Target, the bacterial UPF0102 protein BWY06_02922: MKRGRLGEELAAGHLMRAGWTLCARNWRAGRAGEIDIIAWDGDILVFVEVKTASTTRYGHPVTWVDARKQAQLAKLAELFVAQEDPVFSAMRFDVITIDAEKKPPAITHLVDAFRPDAAGRAG

Starting binder, a nanobody numbered sequentially along its chain: QVQLQESGGGLVMTGGSLRLSCAVSGRTFNLAAVAWFRQAPGKEREFVSGMLWDSGTTYSADSVKDRFTISRDKTKNTVYLQMNSLKPEDTAVYYCAAPKTYHPRKPFEPGRFDYWGQGTQVTVSS

In silico complex, binder last:
């Protein structure tokens, strides 16, 4: 069973309530990994990382995605575009954090959370 | 992956009703949409009605939108097509189909669908 299945369902519901259309869930590129949610915000193709917040009471949940994860998601997005040939006006990477210990669960949605291609640009 | 099996076809008189079922099995938690298509002899396969799996939003071809209703039972992983006020021109093999990904600008083109059932015959007689 995939961890965070409830969190992904809550994130999907959040996006649908915002008027987004889901493109795919748990989209895999073999052993390269998977993208939790791919969705359409109008003509914008959005790749969404879903995090279930840890309940460290003295820290705060962070929607931060480290550089390694950003690079992985960027590669997966490139593979998705190559494989599916979608039609979009722009691409974006979002993060949704779910605090499932709250009732109701608290949802934080960071739009345009990172721009993952900076390392390759200097290259 | 995803497997689809239609049932419920048959012979019905003009004005009658039929309910088609599409049983979906396999990796259904990734299911983005399900749609019904039909193909009459000598004709191209055409879109009938479709549904986004998670939201339940439905779409129907203009020719059937007042007579056919798509619905689902998530607990049985089954999609239904209720066909009312049937006409001889509704005679066709009916297919259910599902895509790997959903693309709103080309949502119900047959080429965007990756999984197909084997079809069920609907015949509407005078």

The site spanned the target's strand residues Thr21 to Trp27 and Trp40, helical residues including Met16, Phe80 and Glu84, and neighbouring loops. The binder met it mainly through CDR3 residues 101 to 105, with Asp54 in CDR2 and Phe29 in CDR1. All structures and outcomes here are model predictions, untested by experiment. Mutated positions are always the binder's.

The first step was Arg105Leu, at a CDR3 residue resting against the target's Val87. Binding was predicted to be compromised. The variant could not be placed reliably on the target, suggesting that arginine supplied more than a nonpolar surface.

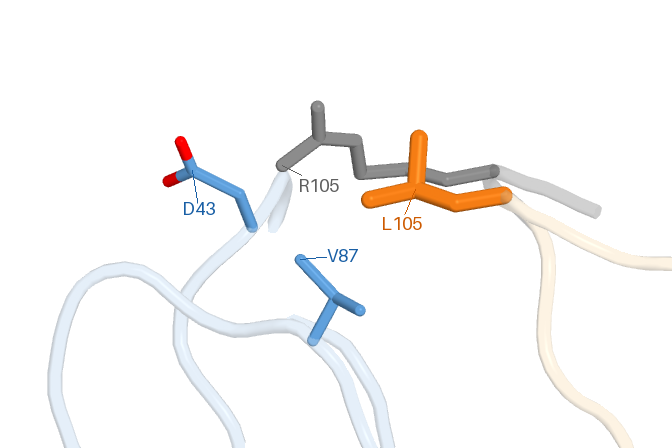
Arg105Leu near the target's Asp43 and Val87, with the old side chain gray, the new one orange and target residues blue. Throughout, dashed lines are the polar contacts of just the one model drawn; the text goes by what most predictions agree on, which may be fewer bonds.

Tyr102Gly removed a CDR3 side chain that lay against the target's Thr21, at a position hydrogen-bonded backbone to backbone with Cys23 and through its backbone to Trp40. Predicted affinity fell relative to the running best. No dependable pose emerged; glycine can make backbone bonds, but its flexibility and missing ring may have left them unsupported.

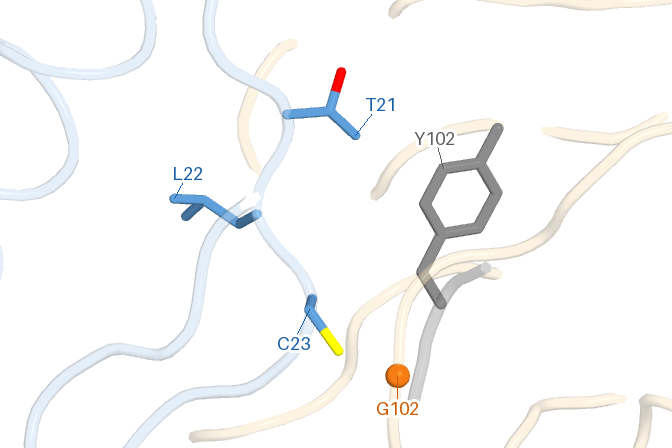
Tyr102Gly, overlaid on the earlier design's pose, with the target's Thr21, Leu22 and Cys23.

Pro104Arg replaced the CDR3 proline sitting on the target's Trp40. It produced a loss in modelled binding, and the binding mode became uncertain. Proline both stiffens a loop and fits compactly against an aromatic ring, which a long, mobile arginine probably could not match.

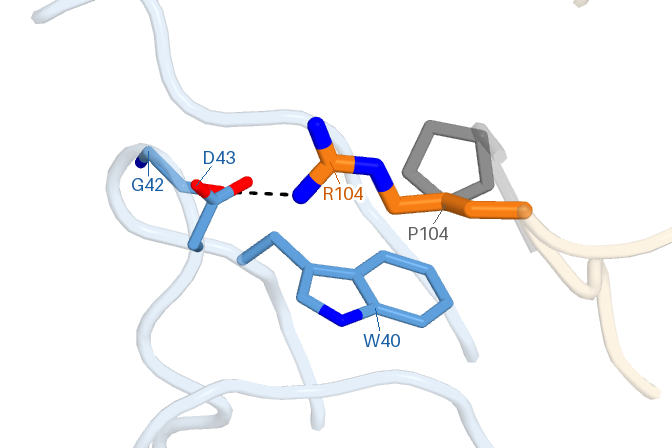
Pro104Arg with the target's Trp40, Gly42 and Asp43.

Tyr102Met put a flexible hydrophobic chain in place of the ring touching the target's Thr21. Computed binding got worse. With no trustworthy pose to inspect, the inference was that hydrophobicity alone could not replace tyrosine.

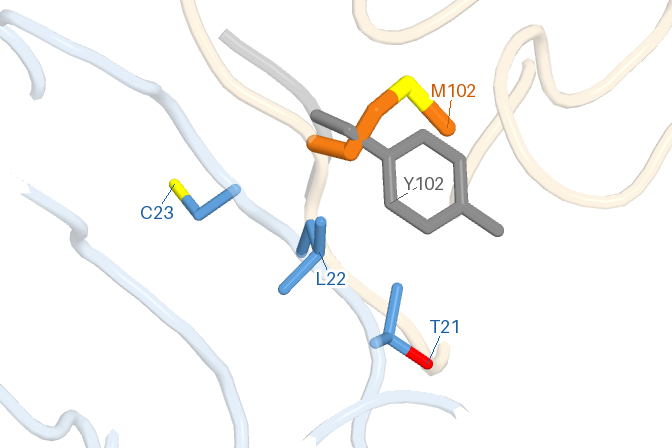
Tyr102Met with the target's Thr21, Leu22 and Cys23.

Tyr102Ser offered a small hydroxyl side chain at the same spot beside the target's Thr21. Predicted affinity decreased, again without a well-defined complex. All three replacements lacked the broad, rigid ring, which may have braced the backbone against the target's strand.

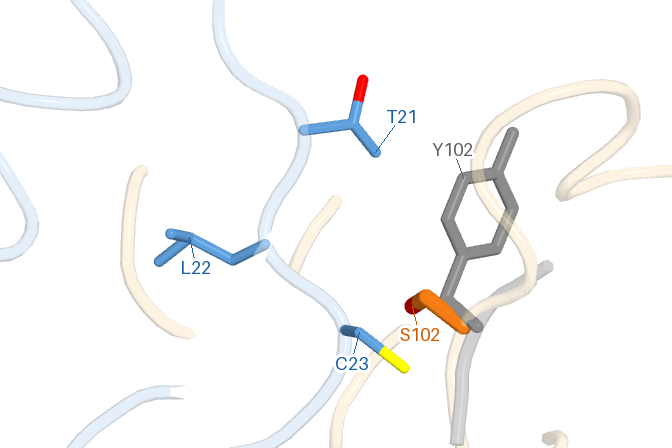
Tyr102Ser with the target's Thr21, Leu22 and Cys23.

Arg112Lys altered a CDR3 residue that only grazed the target's Glu84 and Asp85. Binding was predicted to improve, and this became the running best. Lys112 had no persistent contact at this stage, but the binder's Lys106 gained a salt bridge to Asp85 and a hydrogen bond to its backbone. The smaller cationic group may have let Lys106 reach this acidic loop.

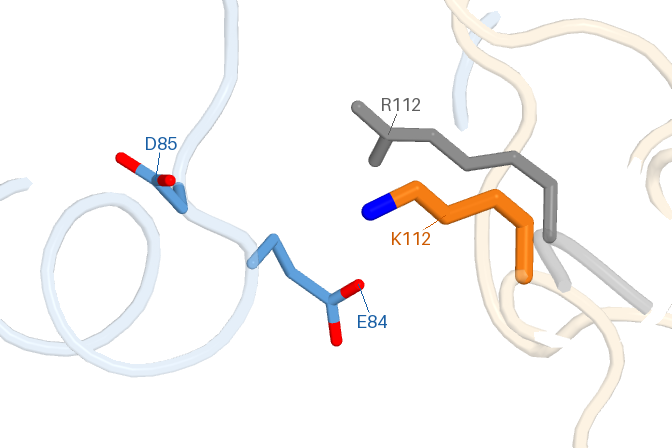
Arg112Lys with the target's Glu84 and Asp85.

Thr101Val exchanged a hydroxyl for a methyl in a CDR3 residue that contacted the target's Cys23, Phe80 and Glu84 and hydrogen-bonded to Glu84. Modelled affinity fell. Valine still touched Phe80 and Glu84 but lost the hydrogen bond and the Cys23 contact. Since the two side chains are similar in shape, the hydroxyl was probably what mattered.

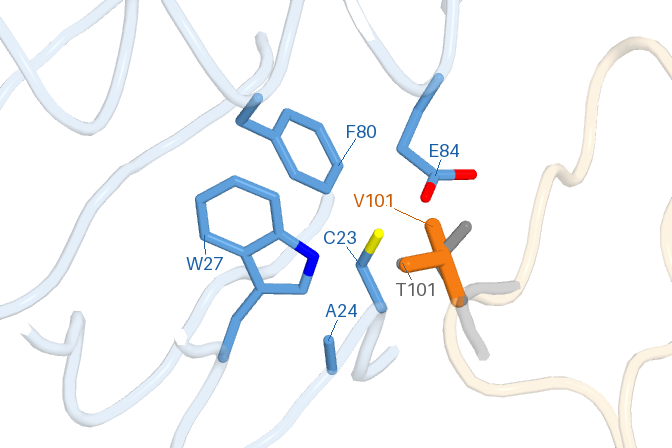
Thr101Val with the target's Cys23, Phe80 and Glu84 among its neighbours.

Asn30Ser shortened a CDR1 residue that brushed the target's Arg25. It brought a predicted loss in binding. Serine kept that faint contact and the binder's Arg27 gained a hydrogen bond to the target's Asn26 backbone, but Lys106 lost both links to Asp85. A small shift of the whole binder may have traded away the more valuable interaction.

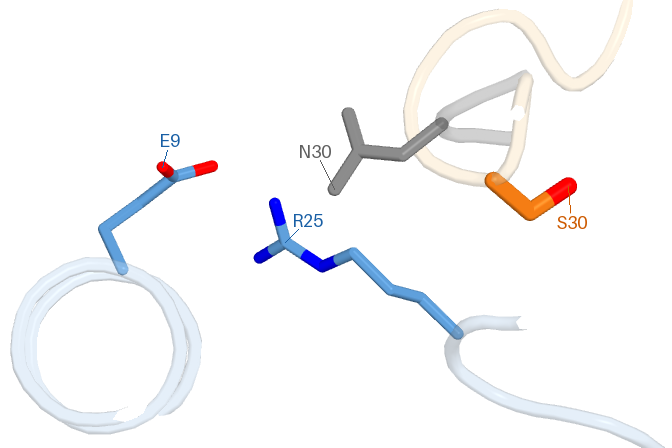
Asn30Ser with the target's Glu9 and Arg25.

Arg105Phe replaced an arginine that, in the running best, both touched the target's Val87 and formed a salt bridge with Asp43. Computed binding got far worse, and no reliable placement was found. Like leucine, phenylalanine had no charge to offer Asp43, a likely cause.

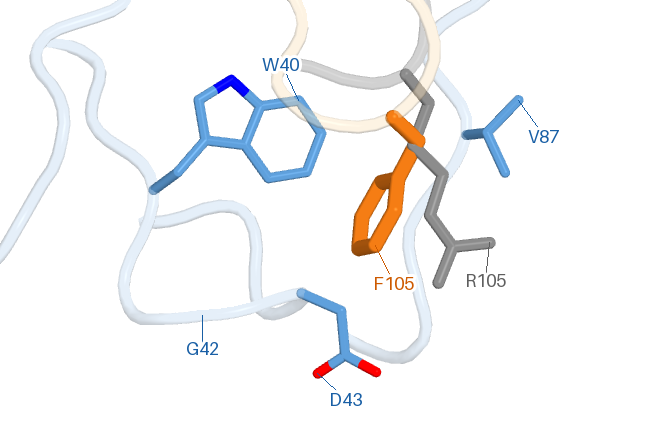
Arg105Phe with the target's Trp40, Gly42, Asp43 and Val87.

Glu109Pro changed a CDR3 residue with no lasting target contact. Predicted affinity decreased sharply, leaving the pose unresolved. Direct contacts did not explain this; proline's restricted backbone may have distorted the loop.

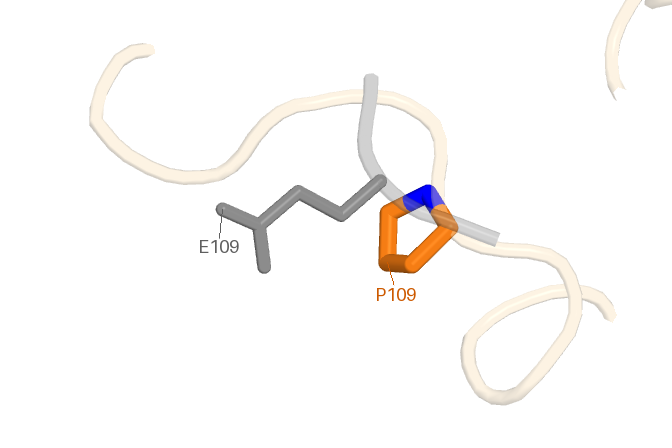
Glu109Pro, with no target residue close enough to be drawn.

Asp54Gln lengthened and neutralized the CDR2 residue that lay against the target's Met16 and Leu22 and formed a salt bridge with Arg25. Binding was predicted to be severely compromised. The model gave no convincing complex, plausibly because the charge pairing was gone, though the extra length could also have interfered.

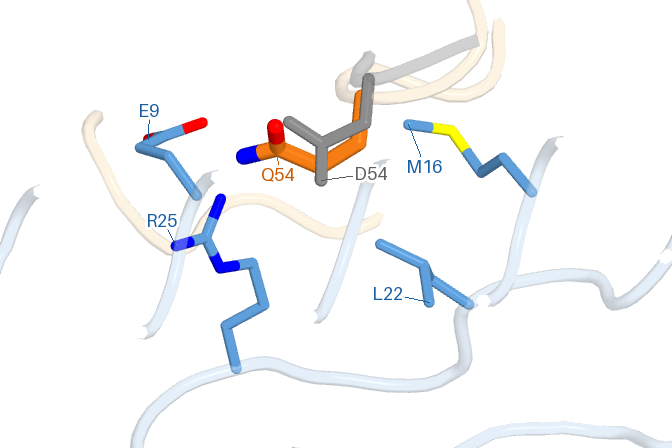
Asp54Gln, overlaid on the earlier design's pose, with the target's Glu9, Met16, Leu22 and Arg25.

Pro99Ala removed a proline early in CDR3 that made no regular contact with the target. Predicted affinity rose substantially, and the mutation joined Arg112Lys in the running best. Alanine made no regular contact either, while the binder's Thr101 lost its packing on the target's Cys23 and Asp54 came near the like-charged Glu9. These changes did not account for the gain; a freer backbone may have let CDR3 settle better.

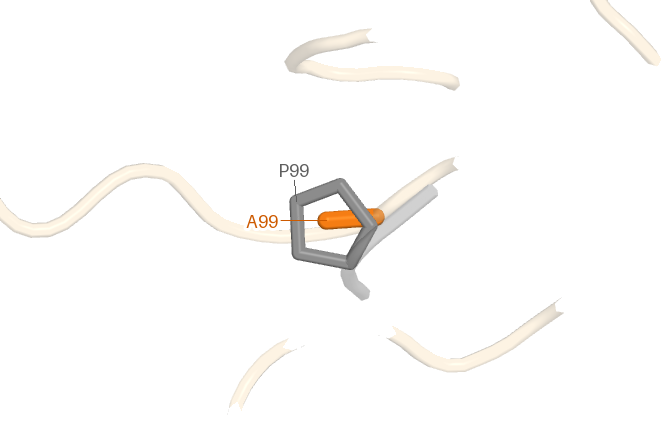
Pro99Ala, with no target residue near enough to show.

Lys100Arg kept the charge of a CDR3 residue that lightly touched the target's Cys23 and Ala24. It produced essentially no net change in modelled binding and was not kept. Arginine also brushed Trp27, but such glancing contacts apparently counted for little.

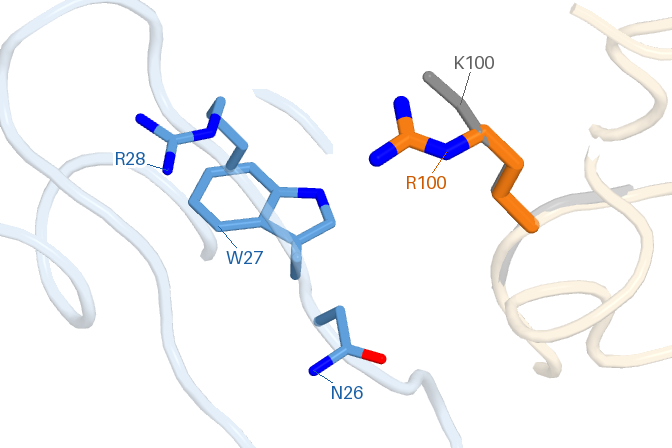
Lys100Arg with the target's Asn26, Trp27 and Arg28.

Leu31Ile moved the branch point of a CDR1 side chain with no sustained target contact. Computed binding stayed about where it was, so leucine remained. Isoleucine likewise stayed off the interface, consistent with a tolerated conservative swap.

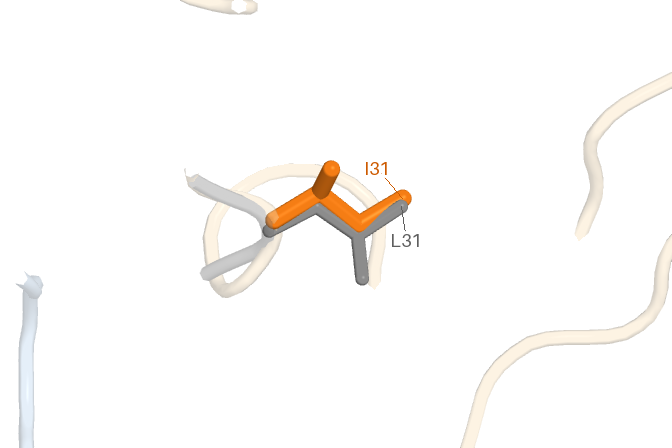
Leu31Ile, with no target residue within drawing range.

Ser55Gly removed a CDR2 side chain that skimmed the target's Met16. Predicted affinity was roughly maintained, and the running best was unchanged. Glycine kept the marginal contact, suggesting that the hydroxyl contributed little.

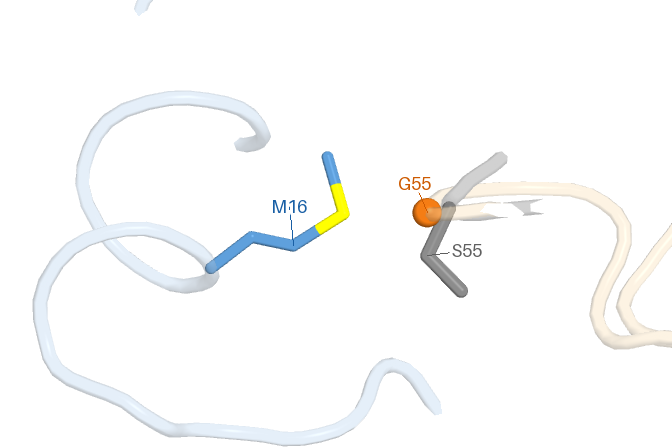
Ser55Gly with the target's Met16.

Thr101Lys put a long cation in place of the threonine that nestled against the target's Phe80 and hydrogen-bonded to Glu84. Binding was predicted to be greatly weakened, and no credible pose remained. Despite the nearby acid, lysine was probably too large. Together with valine, it pointed to a need for both small size and a hydroxyl.

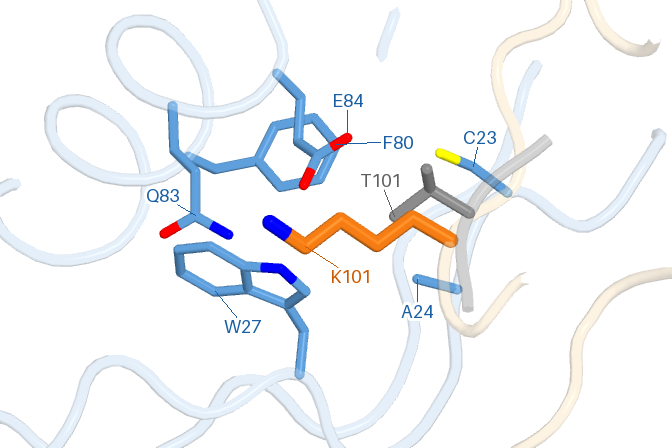
Thr101Lys, overlaid on the earlier design's pose, with nearby target residues including Trp27, Phe80 and Glu84.

Arg105Leu was tried again, now on the Pro99Ala/Arg112Lys background, where arginine paired with the target's Asp43 and touched Val87. Modelled affinity fell steeply. This time leucine could be seen packing on Val87, but the salt bridge was absent, supporting the inference that charge mattered here.

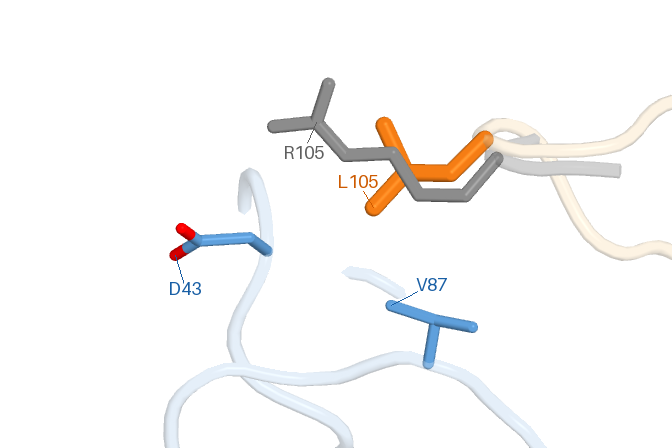
Arg105Leu on the Pro99Ala/Arg112Lys background, with the target's Asp43 and Val87.

The best design overall was Pro99Ala/Arg112Lys, predicted to bind far better than the start, with a confidently modelled interface: QVQLQESGGGLVMTGGSLRLSCAVSGRTFNLAAVAWFRQAPGKEREFVSGMLWDSGTTYSADSVKDRFTISRDKTKNTVYLQMNSLKPEDTAVYYCAAAKTYHPRKPFEPGKFDYWGQGTQVTVSS

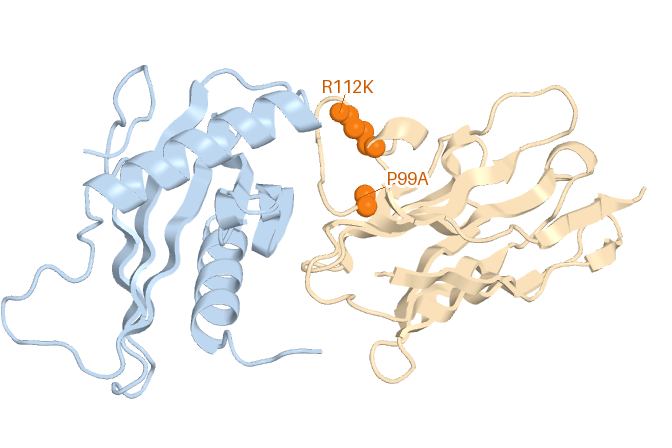
The whole final complex, with the target pale blue, the binder pale orange and the side chains that differ from the start as orange spheres.

The predictions favored a CDR3 that paired with the target's strand at Cys23 and kept three close-fitting residues: a small hydroxyl side chain at 101 for Phe80 and Glu84, tyrosine at 102 over Thr21, and proline at 104 on Trp40. Around that core they favored complementary charges, with the binder's Asp54 facing Arg25, Arg105 facing Asp43 and Lys106 facing Asp85. In the final model, the binder's His103 and Lys112 also hydrogen-bonded to Glu84, the latter through that residue's backbone, and Asn30 rested on Arg25. His103 and Lys106 were never mutated, so their importance was inferred from contacts.

The predictions disfavored neutralizing 54 or 105, putting long cations at 101 or 104, removing the ring at 102 or the hydroxyl at 101, shortening 30 to serine, and introducing proline at 109. Conservative changes at 31, 55 and 100 made little difference. Both predicted gains, alanine at 99 and lysine at 112, came at CDR3 positions that had scarcely touched the target, suggesting that it favored a binder with its main contacts intact and the loop around them adjusted.